Side-chain replacements in a nanobody directed at a bacterial ABM domain-containing protein

The site on this bacterial ABM domain-containing protein mixes nonpolar side chains with a few polar and charged ones, spread over helices, a loop and a strand. A binder has to cover the nonpolar surface closely while leaving the charged groups access to water or a suitable partner. Here the binder is a nanobody, whose three binding loops are called CDR1, CDR2 and CDR3. All structures and binding effects are computed, not measured.

Target sequence: MFFHVTQTSRRRKPMVYLQITLQISPANRPAAADVYKRYKAPFLEKVVGAKSKELLVRDEDVQVLHGFDTAQQANAYLKSDLFTADVVSALKPLLDAAPEVRIYQAA

Starting nanobody sequence: QLQLVESGGGLVQAGGSMRLSCAASGTYIMSGAGWHRQAPGKQRELVAKIELRRIDYDDSVKGRFTISRDNTKNTVYLQMNSLKVEDTAVYYCAARFFRPGGPEYWGQGTQVTVSS

Predicted structure:
């Protein structure tokens, strides 16, 4: 869709990363991956400052890594209807614990 | 700034009912919430907790208390029925949110006094 070229005149790589780490049982992992896939394009197309979205997995947990231009844009996403009404509603039945949310500056 | 505001406490006769409310200011969505209580001279104890898919109650309140939440109002409730004198305590709301680095937030507490 939007994505593909990370080092072009489309500007630079993300200056900020929003990490949302999710505790998801093995039985719920496929459904959680479907939620990620469903909302990836809307995120990249509609969220101001959105640069990338990746799903990272390991045995212990799952993480969605969101790239942004600014921390303010990452925080605005967390307050947005896309996140609070759509994404959170789809994820809540799949989670075993409250997610961990962190914002990092890229060095 | 994000704050939790409890309401609904007060004086009630034994056998009566009362509903506590805990409303979050701000726009972040609660990821989990609970009610704790502290009676005079006692340690604070968990009363009820609601997290995502799980609700837990202390054994002393099962069948009498119900925790619930309204995501549209970012509010959690504790419905307390068949109240007993031993339920007298300061009740505290605690919650976590979908926000960066979020510690557990606590309200200032609301007094519940059950008279015989």
């Amino acid at each position: 869709m939007f994505f593909h070229v990370t080092q072009t005149s489309r500007r630079r790589k993300p200056m900020v990363y929003l990490q949302i780490t999710l505790q998801i049982s093995p039985a719920n992992r496929p459904a959680a991956a479907d939620v990620y896939k469903r909302y990836k394009a809307p995120f990249l197309e509609k969220v101001v400052g959105a640069k990338s979205k990746e799903l990272l997995v390991r045995d212990e947990d799952v993480q969605v890594l969101h790239g942004f231009d600014t921390a303010q844009q990452a925080n605005a996403y967390l307050k947005s209807d896309l996140f609070t009404a759509d994404v959170v509603s789809a994820l809540k039945p799949l989670l075993d614990a409250a997610p961990e949310v962190r914002i990092y500056q890229a060095a | 700034q994000l704050q939790l505001v409890e309401s609904g406490g007060g004086l009630v006769q034994a056998g009566g009912s009362m509903r506590l409310s805990c409303a979050a200011s701000g726009t972040y969505i609660m990821s989990g919430a609970g009610w704790h209580r502290q009676a005079p001279g006692k340690q604070r104890e968990l009363v009820a907790k609601i997290e995502l898919r799980r609700i837990d109650y202390d054994d002393s309140v099962k069948g009498r208390f119900t925790i619930s939440r309204d995501n549209t109002k970012n509010t959690v409730y504790l419905q307390m029925n068949s109240l007993k004198v031993e339920d007298t305590a300061v009740y505290y709301c605690a919650a976590r949110f979908f926000r960066p680095g979020g510690p557990e937030y606590w309200g200032q507490g609301t007094q519940v006094t059950v008279s015989s």

Residues are numbered sequentially along each chain, not by an antibody scheme. Each round alters the best design so far, initially the starting nanobody, which the calculation cannot place reliably on the target.

Round 1. Two replacements are made in the binder's CDR1, Tyr28 to Thr and Ser31 to Asp, at positions with no assignable contacts. The pair ranks lower than the starting design and is dropped. It removes an aromatic ring and adds a negative charge, but placement remains uncertain and the two effects cannot be separated.

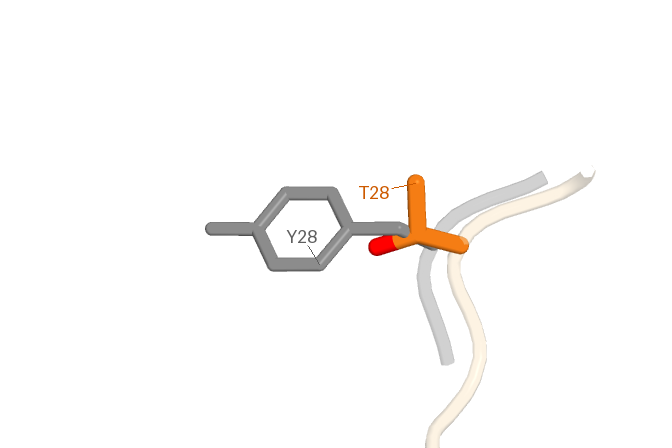
Tyr28 to Thr, with the old binder overlaid on the new pose, the old side chain gray and the new orange; target residues, otherwise blue, are too distant to draw. Only one of the repeated predictions is pictured each time, with dashes for its possible hydrogen bonds; the text follows the consensus of the predictions, so the two can differ.

Round 2. Ser31 to Arg puts a long, positive side chain in the binder's CDR1, where the serine has no known partner. The calculation disfavors it. No dependable complex emerges to explain why, and the serine stays.

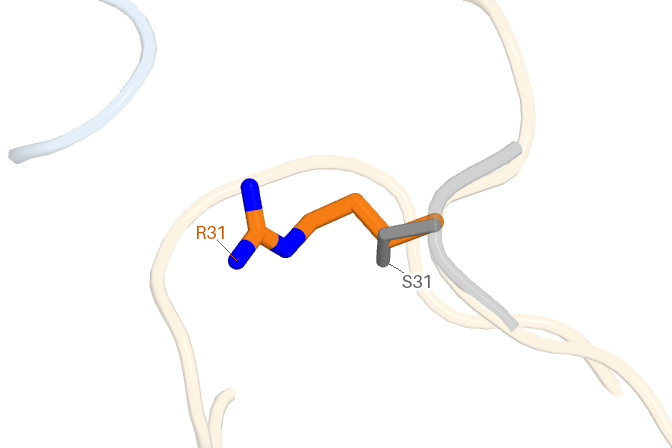
Ser31 to Arg, with the binders overlaid and no target residue in range.

Round 3. In the binder's CDR3, Pro100 to Met exchanges a rigid ring, its contacts undefined, for a flexible chain. This is expected to hurt and is not kept. The binding geometry stays unresolved, though losing proline may loosen the loop.

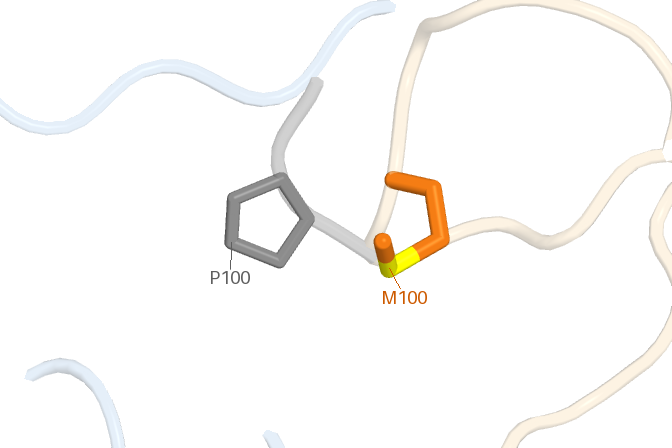
Overlay for Pro100 to Met, with no target residue near enough to draw.

Round 4. Met30 to Gln makes a binder CDR1 position more polar at similar length; what the methionine touches is unknown. The variant ranks lower than the start. It has no trustworthy contacts to account for this, and Met30 remains.

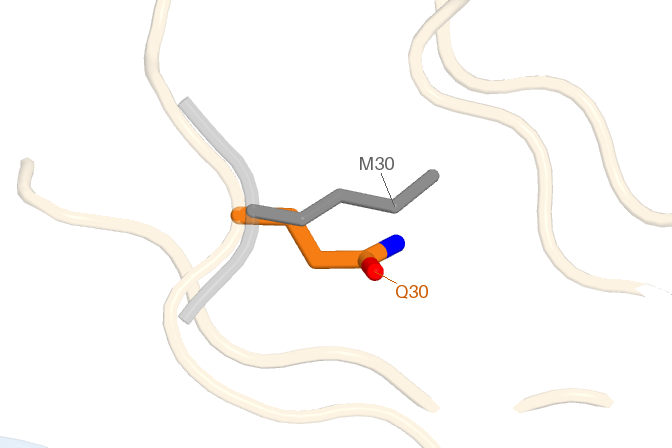
Met30 to Gln, with no target residue close enough to appear.

Round 5. Leu52 to Gly in CDR2 and Phe98 to Gly in CDR3 remove two nonpolar binder side chains, neither with established contacts. The combination is disfavored by the calculation and set aside. Placement is still doubtful; lost nonpolar surface or added flexibility at either position could be responsible.

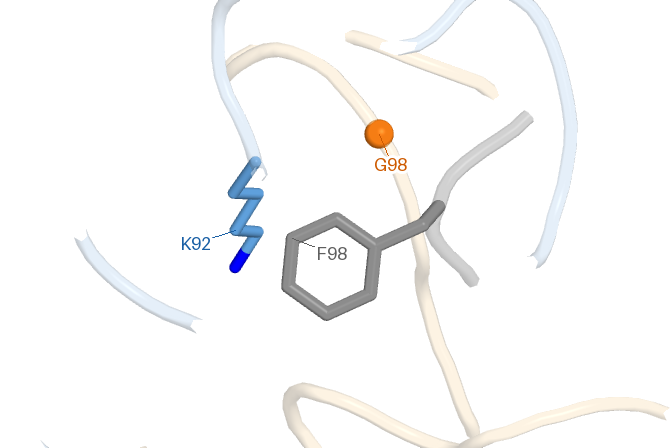
Overlay for Phe98 to Gly, with target Lys92.

Round 6. Tyr28 to Arg trades an aromatic ring of uncertain surroundings for a positive charge in the binder's CDR1. The replacement is expected to hurt, so the tyrosine stays. Without a credible bound structure, the loss cannot be traced to any target residue.

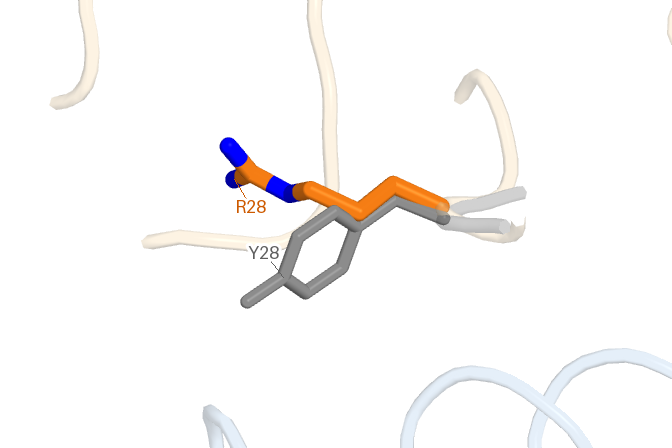
Tyr28 to Arg, with the binders superimposed and no target residue nearby.

Round 7. Pro100 to Val places a compact, branched side chain in the binder's CDR3, where the proline's partners are undetermined. It ranks lower than the start and is dropped. The complex is again uncertain, but nonpolar character alone seems not to substitute for proline.

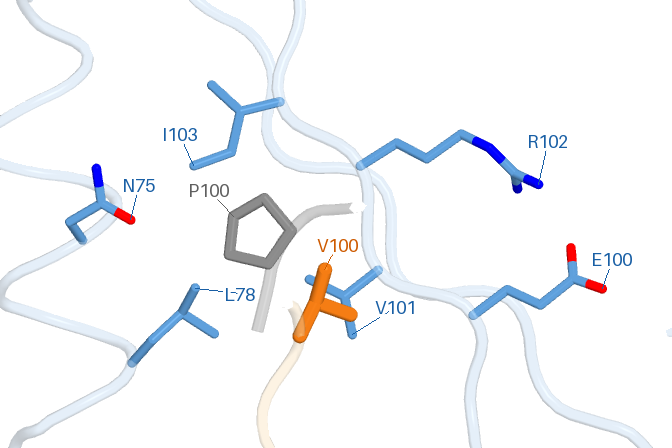
Pro100 to Val, with target Asn75, Leu78, Glu100, Val101, Arg102 and Ile103.

Round 8. The binder receives Arg53 to Leu in CDR2 and Gly101 to Leu in CDR3, with no contacts defined for either original residue. The calculation disfavors the pair, and neither is kept. The added nonpolar bulk does not settle the nanobody's position, and the round cannot show which replacement is at fault.

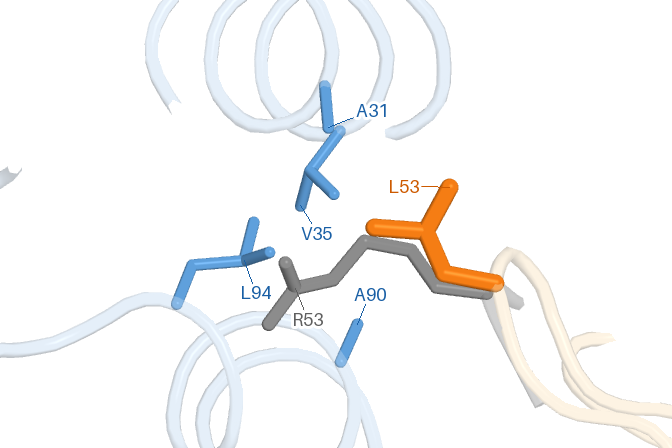
Overlay for Arg53 to Leu, with target Ala31, Val35, Ala90 and Leu94.

Round 9. Pro100 to Phe brings a large aromatic ring to a binder position that still lacks assigned contacts. This variant ranks lower, leaving the starting design in place. Its orientation is unreliable, but three different nonpolar substitutes now trail proline, suggesting that its ring shape or backbone constraint matters.

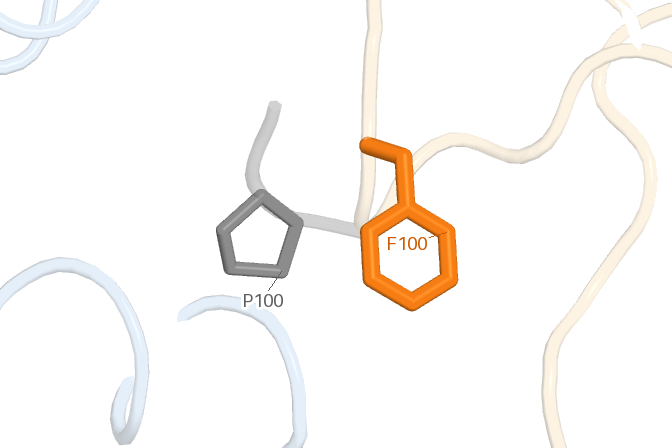
Pro100 to Phe, with the binders overlaid and no target residue in range.

Round 10. Arg99 to Ser shortens a binder CDR3 side chain with no established partner and removes its charge. The change is expected to hurt and is not carried forward. No reliable contacts are available to explain it.

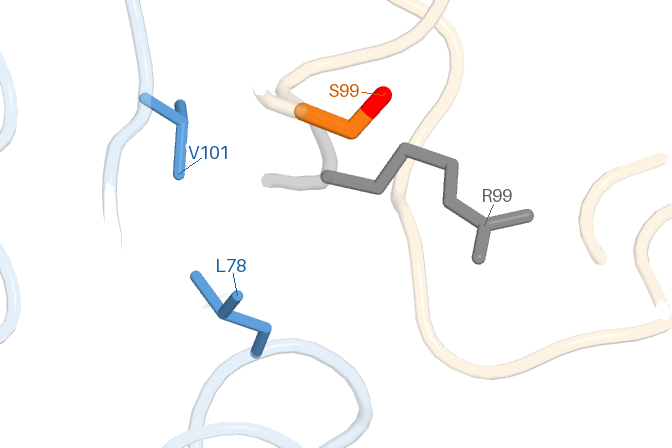
Arg99 to Ser, with target Leu78 and Val101.

Round 11. The binder's Tyr28 to Thr is now made alone, the tyrosine's contacts still undefined. It ranks lower than the start and is discarded. Although no clear binding arrangement appears, this shows that the threonine carries a predicted cost without the aspartate of round 1.

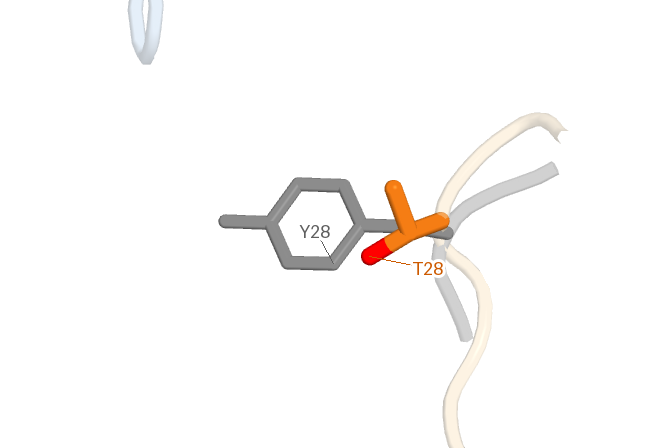
Overlay for Tyr28 to Thr, with no target residue near enough to draw.

Round 12. Gly101 to Leu, also made alone, adds a side chain to the binder's CDR3 where no contact is known. The calculation disfavors it, and the glycine is retained. Placement remains ambiguous; the loop may need a backbone shape that glycine adopts more easily.

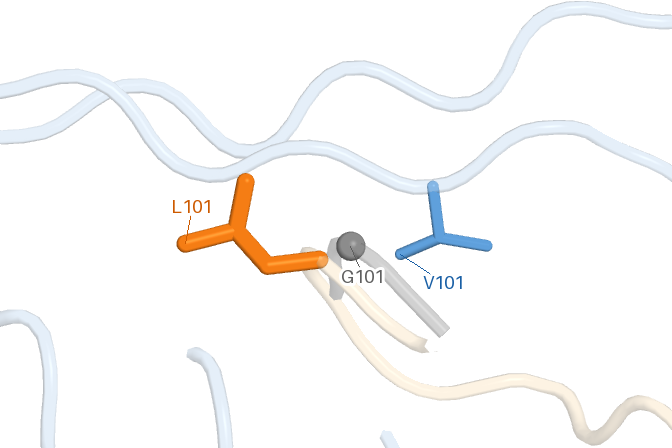
The binder's Gly101 to Leu, with target Val101.

Round 13. Thr27 to Leu makes the binder's CDR1 more nonpolar, while Phe98 to Arg adds charge to CDR3; neither old residue has identifiable partners. Together they rank lower than the start and are dropped. The interface is too uncertain to assign the loss to either.

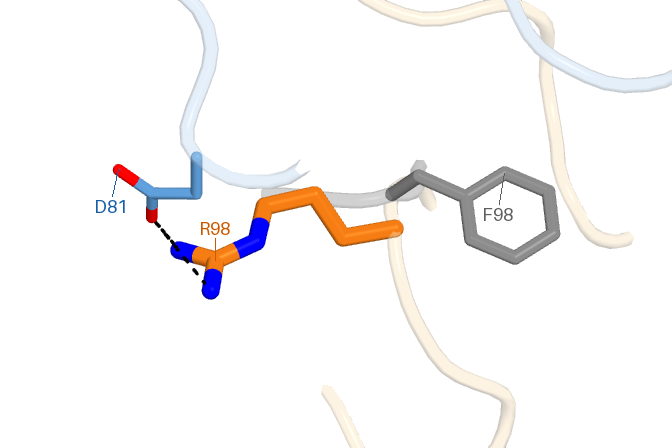
Overlay for Phe98 to Arg, with target Asp81.

Round 14. Met30 to Trp swaps a flexible binder side chain, its target contacts unknown, for a bulky double ring. This is expected to hurt, so Met30 stays. The unresolved complex offers no reason why both glutamine and tryptophan trail methionine.

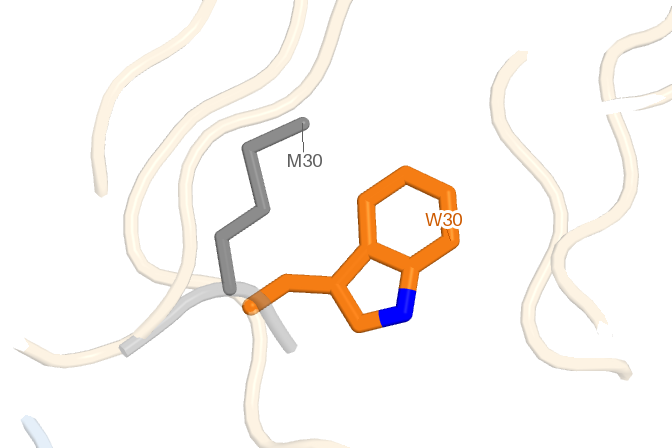
Met30 to Trp, with no target residue close enough to appear.

Round 15. Tyr28 to Asp substitutes a short acid for the binder's tyrosine, which has no assigned contacts. The variant is disfavored by the calculation and not kept. It cannot be positioned with confidence, but losses with neutral, positive and negative substitutes suggest that the tyrosine ring is useful.

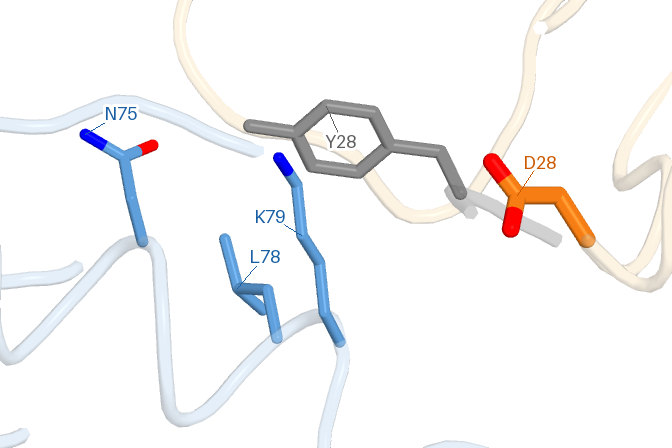
Tyr28 to Asp, with target Asn75, Leu78 and Lys79.

Round 16. Phe98 to Leu exchanges an aromatic ring in the binder's CDR3, its partners undetermined, for a smaller branched side chain. The variant ranks far higher than the start and becomes the best design so far. The nanobody now has a well-defined predicted position, with Leu98 resting against target Phe83, Pro99 and Val101. Leucine probably fits this nonpolar patch in a way the broader, rigid phenyl ring cannot. Glycine would leave the patch uncovered and arginine would bring charge to it, consistent with rounds 5 and 13, although both included a second replacement.

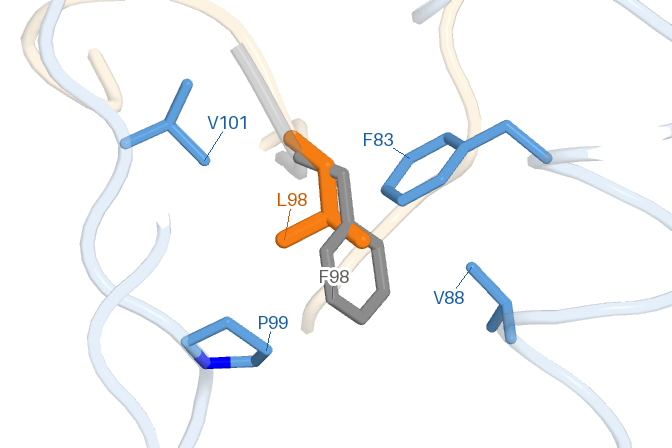
Phe98 to Leu, with target Phe83, Val88, Pro99 and Val101.

Round 17. Arg99 to Phe and Pro100 to Met are made in CDR3 of the Leu98 design. The binder's Arg99 only grazes target Leu78 and Val101, while its Pro100 lies against target Leu78 and Ile103. The calculation strongly disfavors the pair, and the Leu98 design is retained unchanged. The variant no longer has a reliable position on the target. Losing proline's packing and rigidity is a plausible cause, in line with round 3, but the phenylalanine may also contribute.

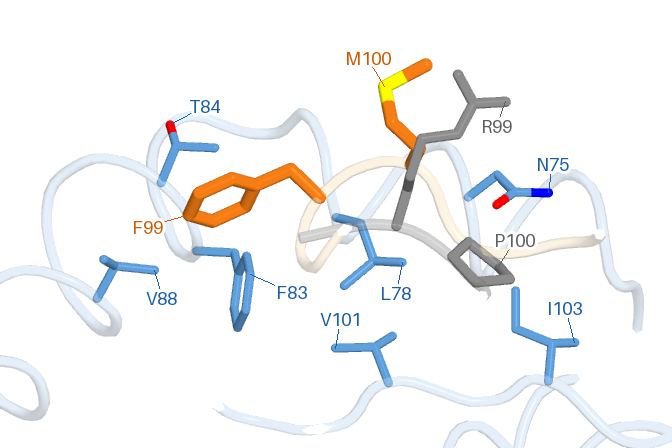
Arg99 to Phe and Pro100 to Met, with target residues including Leu78, Phe83, Val101 and Ile103.

Round 18. Ile29 to Leu moves the branch point of a binder CDR1 side chain that touches target Thr84. The replacement is expected to help and joins Leu98 in the best design so far. Leu29 keeps the Thr84 contact and also reaches target Val88. Because the two side chains are isomers, the gain probably comes from a shape that covers more of this helical surface.

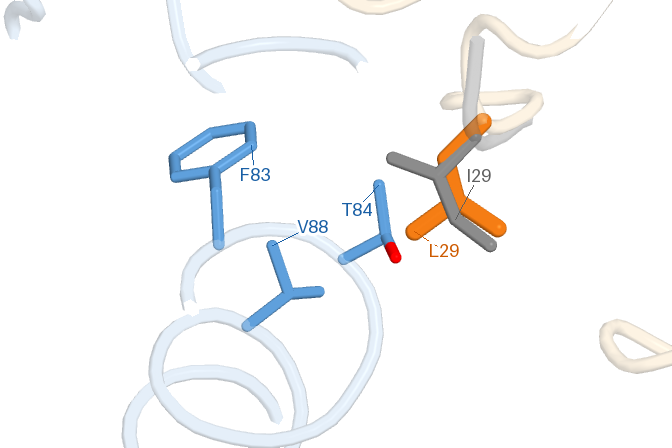
Ile29 to Leu, with target Phe83, Thr84 and Val88.

Round 19. Leu52 to Trp in CDR2 is combined with Leu98 to Ile in CDR3. In the best design so far, the binder's Leu52 touches target Leu95 and Ala97, and its Leu98 touches target Phe83 and Pro99. The pair ranks higher, and both replacements are kept. Trp52 retains the leucine's partners and extends to target Lys92, Ala98 and Pro99, while Ile98 still meets Phe83 and Pro99. Elsewhere, the binder's Pro100 regains a contact with target Leu78, and its Arg53 loses one with target Pro93. Wider coverage of the target loop by the tryptophan ring is a likely contributor, but neither replacement is tested alone, so the gain belongs to the pair.

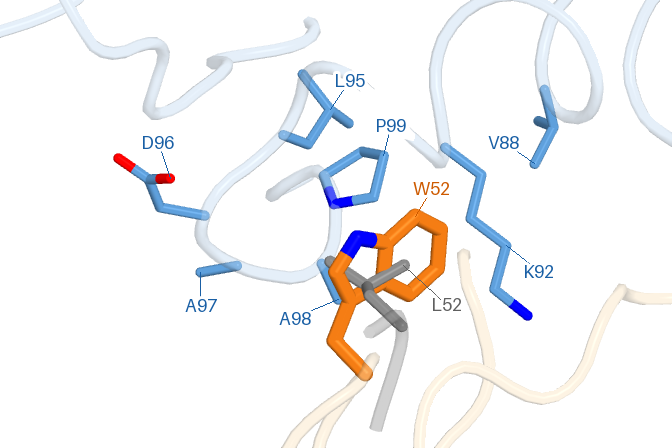
Leu52 to Trp, with target Val88, Lys92, Leu95, Asp96, Ala97, Ala98 and Pro99.

The design from round 19 is the best overall. It differs from the start by Ile29 to Leu, Leu52 to Trp and Phe98 to Ile, ranks far higher, and has a confidently predicted interface.

Final nanobody sequence: QLQLVESGGGLVQAGGSMRLSCAASGTYLMSGAGWHRQAPGKQRELVAKIEWRRIDYDDSVKGRFTISRDNTKNTVYLQMNSLKVEDTAVYYCAARFIRPGGPEYWGQGTQVTVSS

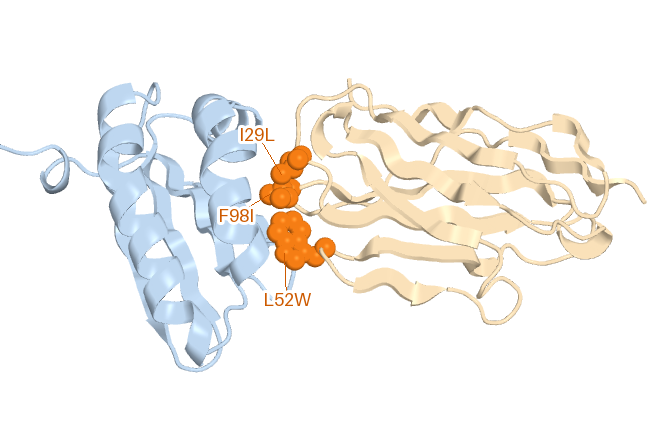
The whole final complex, with the target pale blue, the binder pale orange and the side chains that differ from the start as orange spheres.

For this target, the predictions favor nonpolar side chains of well-matched shape on all three loops. The clearest preference is at binder position 98, for a medium-sized aliphatic residue against target Phe83 and Pro99: leucine, or isoleucine when paired with Trp52. Proline is favored at binder position 100, where it meets target Leu78, Val101 and Ile103, and leucine at position 29, against target Thr84 and Val88. A broad aromatic ring at binder position 52, tested only alongside Ile98, covers target Lys92 and much of the loop from Leu95 to Pro99.

Polar residues complete the modelled interface. The binder's Tyr28 hydrogen-bonds to target Asn75 and lies against Leu78 and Lys79, and the binder's Thr27 also touches that lysine. Its Arg53 rests on target Lys92 and hydrogen-bonds to the backbone of Lys92 and Leu95. The binder's framework Arg69 sits near the same lysine, a possible repulsion that remains untested.

The predictions argue against phenylalanine at binder position 98 and against replacing Tyr28 or Pro100. They also favor keeping the binder's Met30, Ser31, Arg99 and Gly101 over the substitutes tried, although those comparisons involve poorly defined complexes and have no explanation in the contacts.